# Nanobody substitutions against a Bacillaceae membrane protein

The target is a membrane protein from Bacillaceae, and the sequence used may be just one domain of it. The site is a largely helical surface of mixed hydrophobic, polar and charged residues.

Target sequence: MNYHEIKQTLEEKKHHLVDKLKDPNLLSEQKIEIQNAIDNYEYIIELTEMNHYKRGTLIEGASDNE

Starting nanobody: EVQLLESGGGEVQPGGSLRLSCAASGFTLGFFFMSWYRQAPGKQREWVSTIFVEIITRYAESVKGRFTISRDNAKNTLYLQMSSLRAEDTAVYYCAKPKGIVRRRGRRGPSGEYWGQGTLVTVKP

The predicted pose of the binder on its target:
């Protein structure tokens, strides 16, 4: 997958979680979990951008499976 | 509470295959990127693989093409399919879930990981 496809996929997953956070029936612990997941995806999106612009790598020593 | 339980380790001949499982509880596994690490005797724990979403996976160069990370979100379980095993793959294998994102020394990243107790893989010489 190219950078734009990877970023779009991660953004879609993040936005799905943001939408789930709007559910008024969530328990407090569920809200915390979803926010932590959003934070993790924001971090990964940032790393993906840095890797594309050659300022870092997604995980040091990592290789794409493709 | 977050709990991770690895299983599927054992003894295998060179060139053999094993499938490791990591049963997760206390969180929704599909919401987080998940990783496998391994630690050989007398060595530092090393990263093996990460699944970010089902179609975005990453591997350490030493295992690329031989190991496949996957998960079954309905079973809340992470997998590592290992094939073409070598003596240097002998290690205790751990699955890992990231903790919350924090800023350390100007960089953002996970504050740490939750780990399981591990499962031993022994590849005979």
């Amino acid at each position: 997958m190219n950078y734009h496809e990877i970023k779009q996929t991660l953004e879609e997953k993040k936005h799905h979680l943001v939408d789930k956070l709007k559910d008024p029936n969530l328990l407090s612990e569920q809200k915390i979990e979803i926010q932590n997941a959003i934070d993790n995806y924001e971090y990964i999106i940032e790393l993906t951008e840095m890797n594309h612009y050659k300022r870092g790598t997604l995980i040091e020593g990592a290789s794409d499976n493709e | 509470e977050v709990q991770l339980l690895e299983s599927g380790g054992g003894e295998v001949q060179p060139g053999g295959s094993l499938r490791l499982s990591c049963a997760a509880s206390g969180f929704t596994l599909g919401f987080f990127f998940m990783s496998w690490y391994r630690q050989a005797p007398g060595k530092q724990r090393e990263w093996v693989s990460t699944i970010f979403v089902e179609i975005i996976t990453r591997y350490a160069e030493s295992v690329k093409g031989r190991f496949t990370i996957s998960r079954d979100n309905a079973k809340n379980t992470l997998y590592l399919q290992m094939s073409s095993l070598r003596a240097e793959d002998t290690a205790v294998y751990y699955c890992a879930k990231p903790k919350g994102i924090v800023r350390r020394r100007g960089r953002r990243g996970p504050s740490g990981e939750y780990w399981g107790q591990g499962t031993l893989v022994t590849v005979k010489p």

All structures are computed, and each effect reflects a prediction model's assessment of the interface, not a measurement. Numbering is sequential along each chain and follows no antibody scheme. Each step modifies the parent sequence, the best design so far.

## Step 1: positions 33 and 58

The substitutions are phenylalanine 33 to asparagine in CDR1 and arginine 58 to aspartate in CDR2. Phe33 rests against target Asn40 and Ile44, and Arg58 against target Leu58. Placed in the parent sequence, the pair shifts predicted binding unfavorably. No reliable pose emerges, so contacts cannot explain the loss.

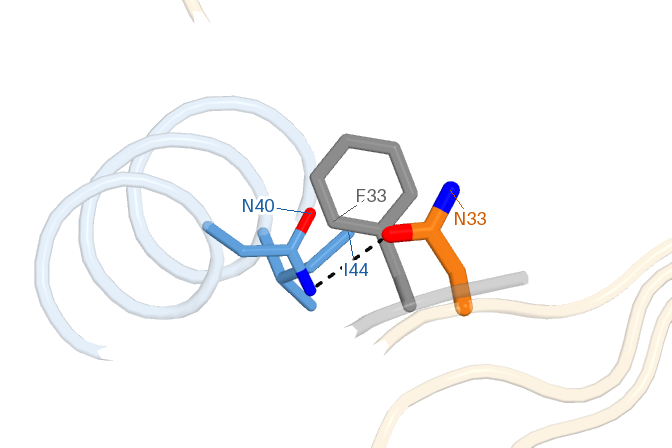
Phenylalanine 33 to asparagine, with the old side chain gray, the new one orange, and target Asn40 and Ile44 blue. These views use one predicted model apiece and draw its polar contacts as dashes; the text counts only contacts that most of the models share.

## Step 2: positions 27 and 101

This step changes phenylalanine 27 to tyrosine in CDR1 and isoleucine 101 to serine in CDR3. Phe27 grazes target Glu33, while Ile101 lies against target Asp39, Asn40 and Tyr43. Interaction is predicted to be disfavored. The pose is uncertain; losing isoleucine's hydrophobic surface is one possible cause.

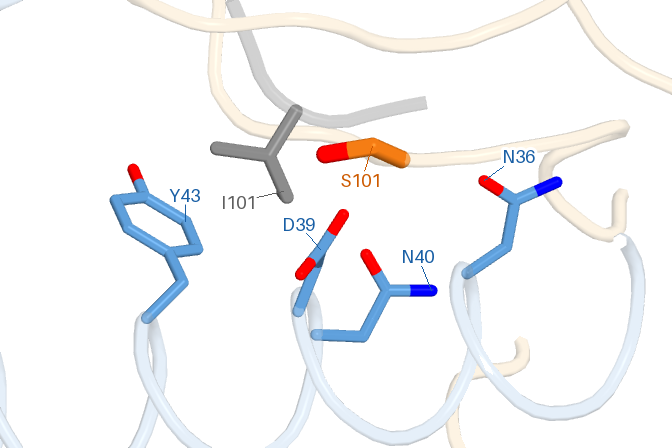
Isoleucine 101 to serine, near target Asp39, Asn40 and Tyr43.

## Step 3: position 52

In CDR2, phenylalanine 52 to tyrosine alters a residue that contacts target Ile44 and Ile59 and makes a backbone hydrogen bond with Tyr41. The predicted effect is favorable, and Tyr52 enters the parent sequence.

The pose shifts, setting Tyr52 against target Ile44 and Leu47. Binder Phe33 trades its earlier packing for a backbone hydrogen bond with target Asn40, and binder Arg108 reaches target Glu42 and Glu46. The gain may come from this reseating.

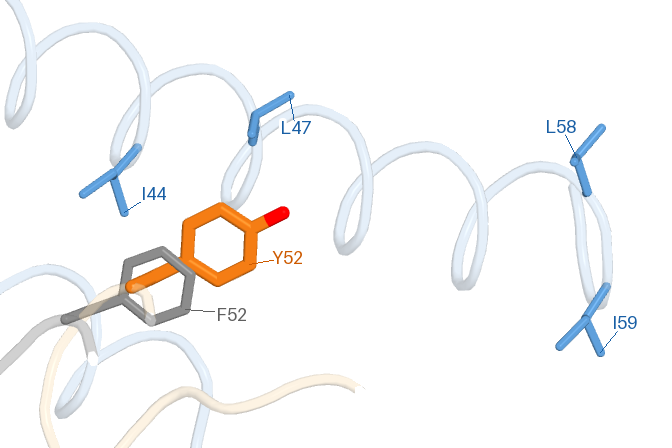
Phenylalanine 52 to tyrosine, near target Ile44, Leu47 and Ile59.

## Step 4: positions 32 and 53

Phenylalanine 32 to threonine accompanies valine 53 to tryptophan. Phe32 covers target Asn36, Ala37 and Asn40, and Val53 meets target Leu10. With both installed, the nanobody is expected to be an inferior binder.

In a shifted pose, Trp53 reaches target Thr9, Leu10, Lys13 and Tyr41, but Thr32 only brushes Asn40. Binder Phe31 and Pro110 lose target Leu17 and Tyr43, respectively. These losses apparently outweigh the added packing.

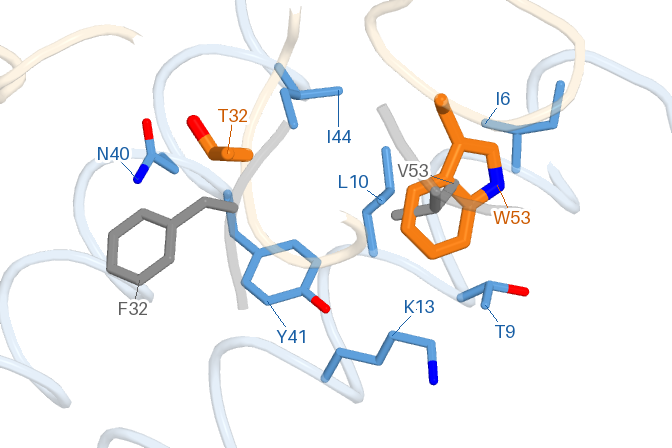
Valine 53 to tryptophan and phenylalanine 32 to threonine, near target Leu10, Lys13, Asn40 and Tyr41.

## Step 5: position 31

The substitution is phenylalanine 31 to leucine in CDR1. Phe31 touches target Leu17 and Ala37, with a backbone hydrogen bond to Asn40. Predicted binding improves greatly, and Leu31 is carried forward.

Leucine gives up Leu17 but keeps the other contacts. Binder Phe32 gains target Glu33, and binder Arg108 adds a backbone hydrogen bond with target Glu46. A smaller hydrophobic side chain may let the loops settle closer.

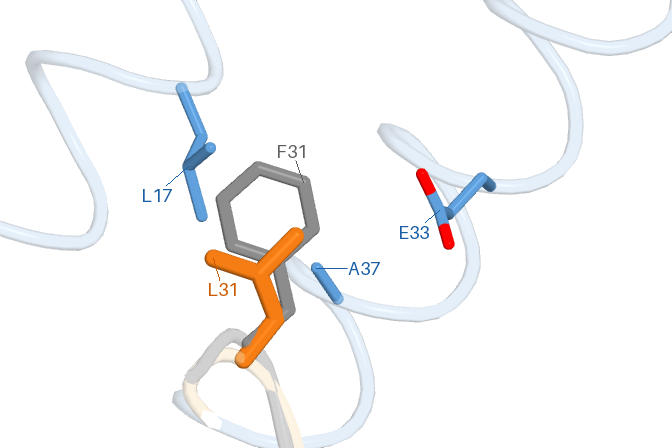
Phenylalanine 31 to leucine, near target Leu17, Glu33 and Ala37.

## Step 6: positions 101 and 108

CDR3 takes isoleucine 101 to arginine and arginine 108 to threonine. Ile101 contacts target Asp39 and Tyr43; Arg108 lies along Tyr43 and forms salt bridges with target Glu42 and Glu46. Together they shift computed binding sharply for the worse. No dependable pose results, although threonine cannot supply those salt bridges and arginine may replace isoleucine poorly.

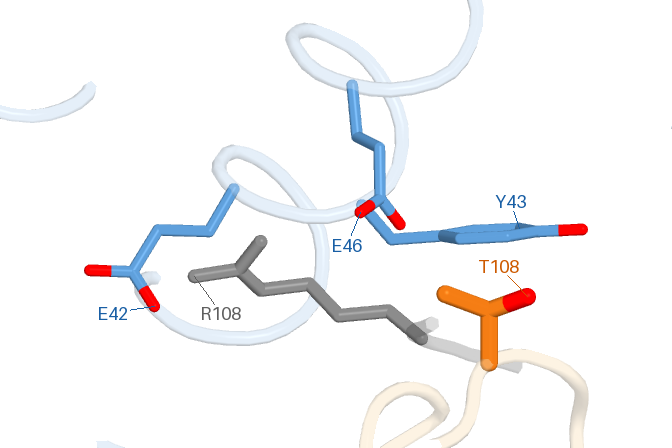
Arginine 108 to threonine, overlaid on the parent's pose, near target Glu42, Tyr43 and Glu46.

## Step 7: position 31

Leucine 31 to tryptophan enlarges the side chain against target Ala37. Under this variant, modelled interaction is disfavored. Trp31 retains Ala37 and the Asn40 backbone bond while adding target Leu17, Lys20, Glu33 and Ile34. As with phenylalanine, a bulky ring seems to fit less well despite touching more.

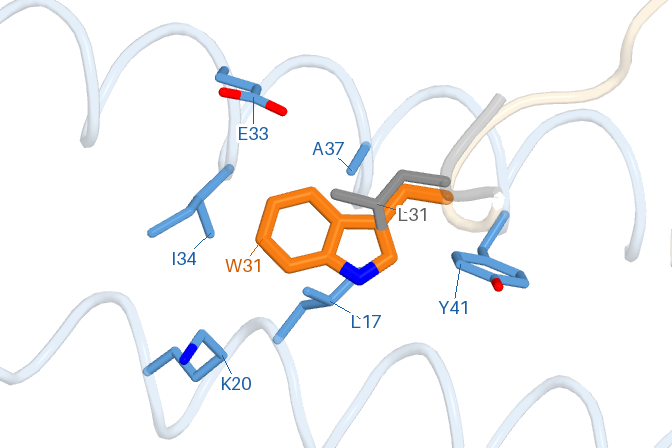
Leucine 31 to tryptophan, near target Leu17, Lys20, Glu33, Ile34 and Ala37.

## Step 8: positions 33 and 110

Phenylalanine 33 to tryptophan comes with proline 110 to alanine in CDR3. Both original residues touch target Tyr43, and Phe33 has its backbone bond to Asn40. The prediction is strongly unfavorable. The nanobody cannot be placed reliably; crowding at 33 or a looser CDR3 could be responsible.

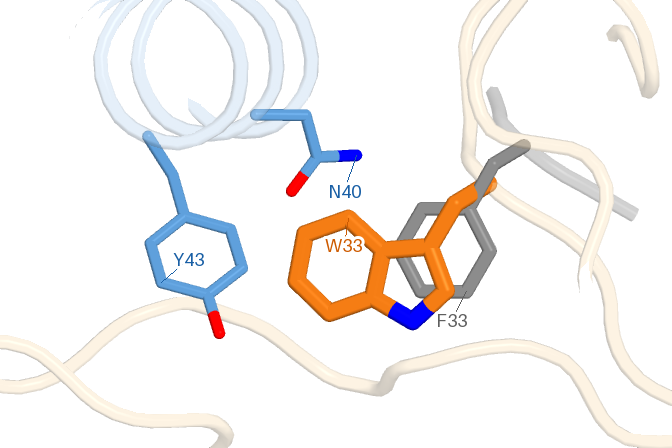
Phenylalanine 33 to tryptophan, near target Asn40 and Tyr43.

## Step 9: position 32

Phenylalanine 32 to proline replaces the ring spanning target Glu33, Asn36, Ala37 and Asn40. With proline installed, the design is predicted to be a far inferior binder. Its pose is unresolved, but proline plausibly both removes broad packing and distorts CDR1.

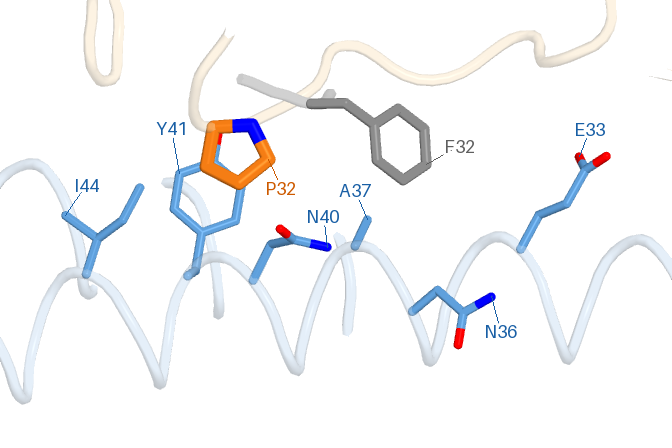
Phenylalanine 32 to proline, near target Glu33, Asn36, Ala37 and Asn40.

## Step 10: position 52

Tyrosine 52 to tryptophan enlarges the ring against target Ile44 and Leu47. Computed binding deteriorates markedly. Trp52 keeps only Ile44 and the pose moves. Binder Phe33 and Val53 find new packing, but binder Leu31 and Phe33 lose their backbone bonds to target Asn40, which probably matters more.

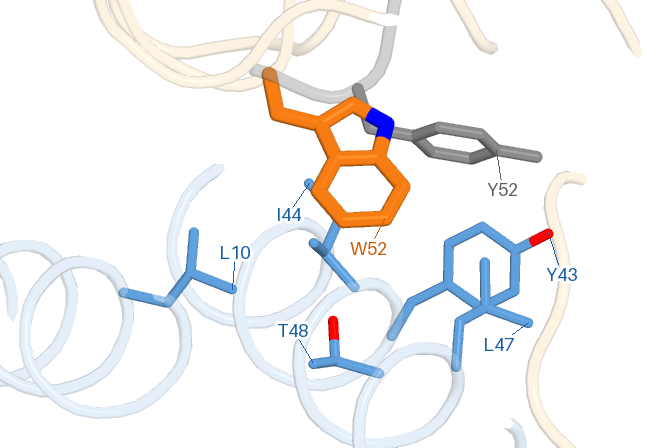
Tyrosine 52 to tryptophan, near target Tyr43, Ile44 and Leu47.

## Step 11: positions 30 and 108

This step pairs glycine 30 to phenylalanine with arginine 108 to leucine. Gly30 skims target Tyr41, and Arg108 pairs with target Glu42 and Glu46. The combination shifts predicted binding unfavorably.

Phe30 still hardly reaches Tyr41. Leu108 preserves the packing and backbone bond but not the salt bridges. Their loss is a likely cost, even though binder Arg103 now pairs with Glu46.

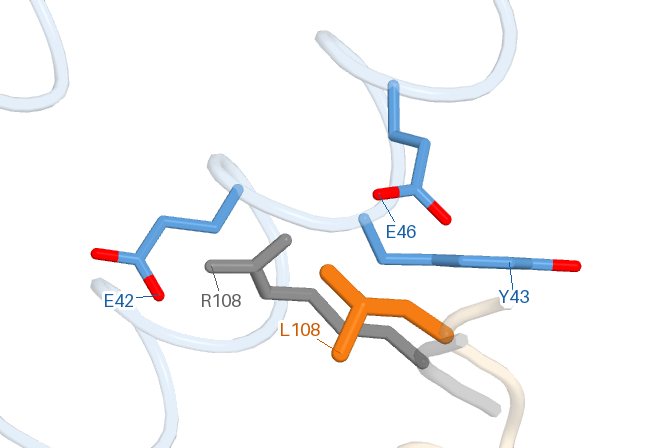
Arginine 108 to leucine, near target Glu42, Tyr43 and Glu46.

## Step 12: position 52

Tyrosine 52 to lysine puts a flexible, charged side chain where the ring meets target Ile44 and Leu47. Interaction is predicted to be heavily disfavored.

In a shifted pose, Lys52 keeps Ile44 and gains a backbone bond with target Tyr41, but loses Leu47. Binder Leu31 leaves target Ala37, and the CDR1 backbone bonds to Asn40 disappear again. Tyrosine thus appears to help position the neighboring loop.

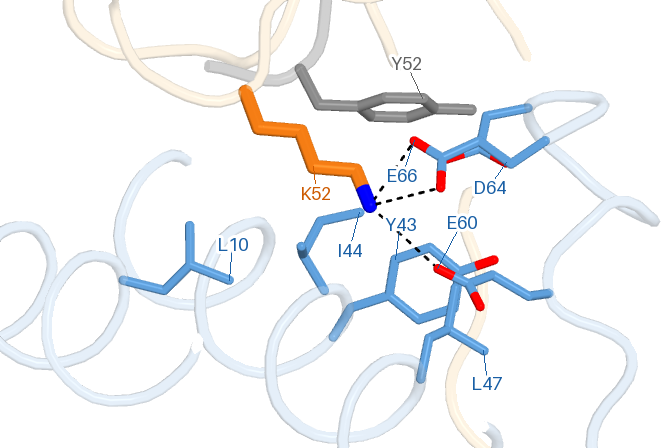
Tyrosine 52 to lysine, near target Tyr43, Ile44 and Leu47.

## Step 13: positions 33 and 113

The substitutions are phenylalanine 33 to threonine and, in CDR3, glutamate 113 to methionine. Phe33 contacts target Asn40 and Tyr43; Glu113 has no persistent target contact. With both installed, the nanobody is expected to be a superior binder and becomes the parent sequence.

Thr33 keeps the backbone bond to Asn40 and adds a side-chain hydrogen bond, while Met113 remains unengaged. Threonine's hydroxyl offers a plausible explanation, but neither substitution is tested alone.

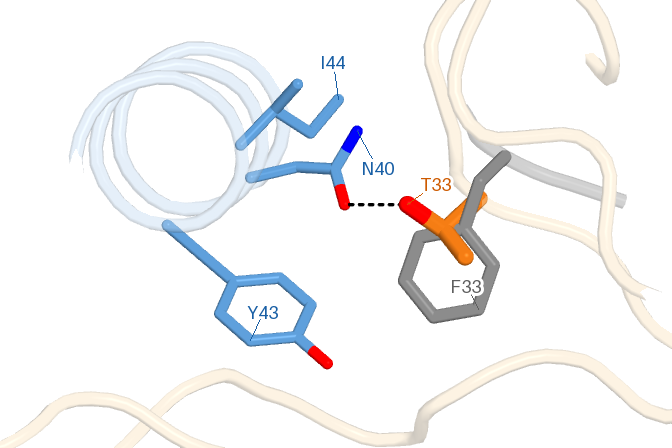
Phenylalanine 33 to threonine, near target Asn40, Tyr43 and Ile44.

## Step 14: positions 33 and 108

Threonine 33 to glutamine accompanies arginine 108 to leucine. Thr33 hydrogen-bonds with target Asn40, and Arg108 bridges to target Glu42 and Glu46. Modelled binding deteriorates. Gln33 exchanges the Asn40 bonds for contact with target Tyr43, and Leu108 again packs without salt bridges. Either loss could contribute.

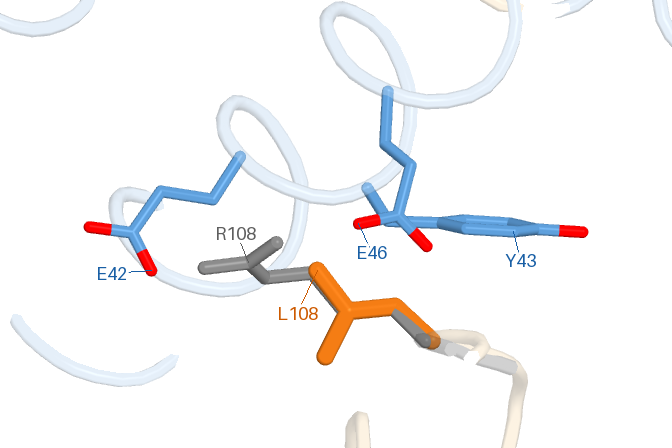
Arginine 108 to leucine, beside target Glu42, Tyr43 and Glu46.

## Step 15: position 53

Valine 53 to threonine introduces a hydroxyl beside target Leu10. It leaves predicted binding about where it was, and Val53 stays. Thr53 only lightly touches target Leu10 and Ile44, suggesting that close packing here contributes little.

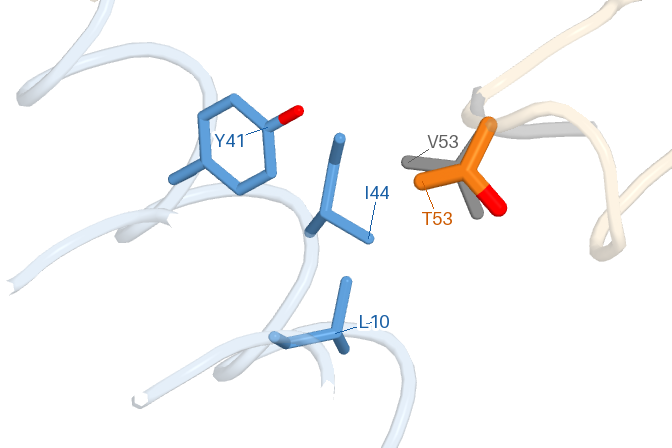
Valine 53 to threonine, near target Leu10, Tyr41 and Ile44.

## Step 16: position 59

Tyrosine 59 to glutamate changes a CDR2 residue with no stable target contact. Computed interaction is essentially unaffected, and Tyr59 stays. Glu59 also makes no lasting contact, which probably explains the tolerance.

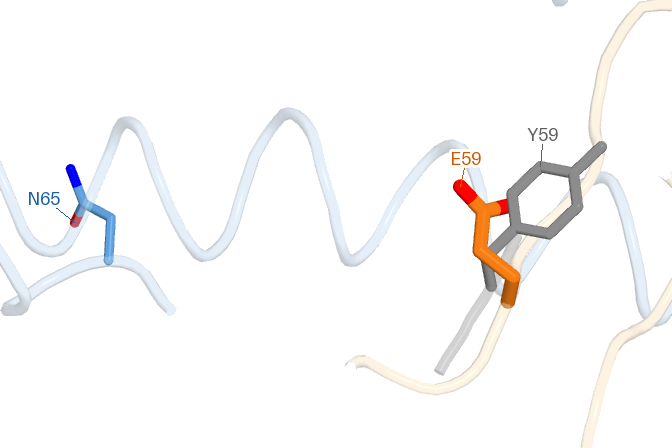
Tyrosine 59 to glutamate, with target Asn65.

## Step 17: positions 31 and 107

Leucine 31 to glutamine comes with arginine 107 to leucine in CDR3. Leu31 contacts target Ala37 and Asn40, and Arg107 touches target Met50. The predicted effect is very unfavorable.

Both replacements keep these contacts, but binder Thr28 loses its hydrogen bonds to target Glu33. A polar amide at 31 may unsettle CDR1, though the lost charge at 107 could also matter.

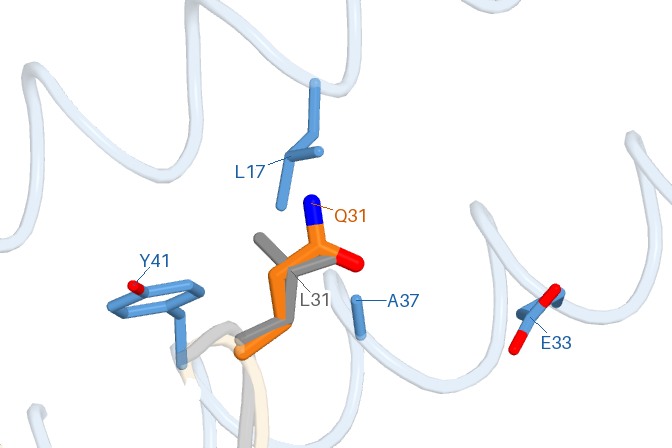
Leucine 31 to glutamine, near target Leu17, Glu33 and Ala37.

## What the target wants from a binder

The best design comes from step 13 and ranks far above the start in predicted binding. It carries phenylalanine 31 to leucine, phenylalanine 33 to threonine, phenylalanine 52 to tyrosine and glutamate 113 to methionine.

Final nanobody: EVQLLESGGGEVQPGGSLRLSCAASGFTLGLFTMSWYRQAPGKQREWVSTIYVEIITRYAESVKGRFTISRDNAKNTLYLQMSSLRAEDTAVYYCAKPKGIVRRRGRRGPSGMYWGQGTLVTVKP

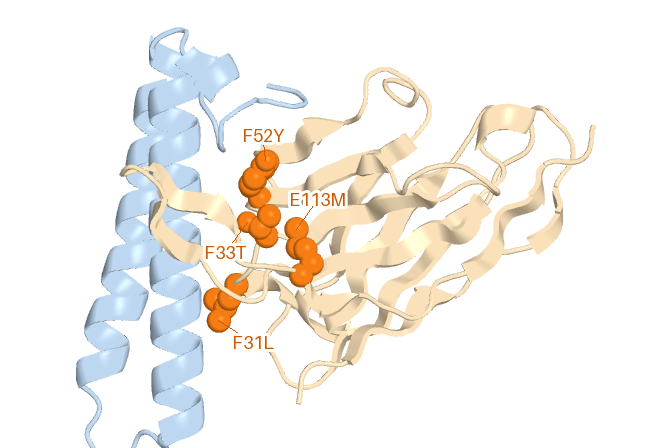
The final complex, with the target pale blue, the binder pale orange, and side chains that differ from the start as orange spheres.

The predictions favor a CDR1 fitted closely to the target helix around Glu33, Ala37 and Asn40. On the binder, that means hydrogen bonding from Thr28, a medium aliphatic side chain at 31, an aromatic ring at 32 and, less certainly, a small hydroxyl-bearing residue at 33. In CDR2, tyrosine at 52 suits target Ile44 and Leu47 better than phenylalanine, tryptophan or lysine.

Paired substitutions suggest keeping binder Ile101 and Pro110 against target Tyr43, and a positive side chain at 108 facing target Glu42 and Glu46. Binder positions 53 and 59 tolerate threonine and glutamate, respectively. The predictions disfavor large rings at 31, proline at 32, and changes that sacrifice hydrogen bonds to target Asn40, even when new packing appears elsewhere.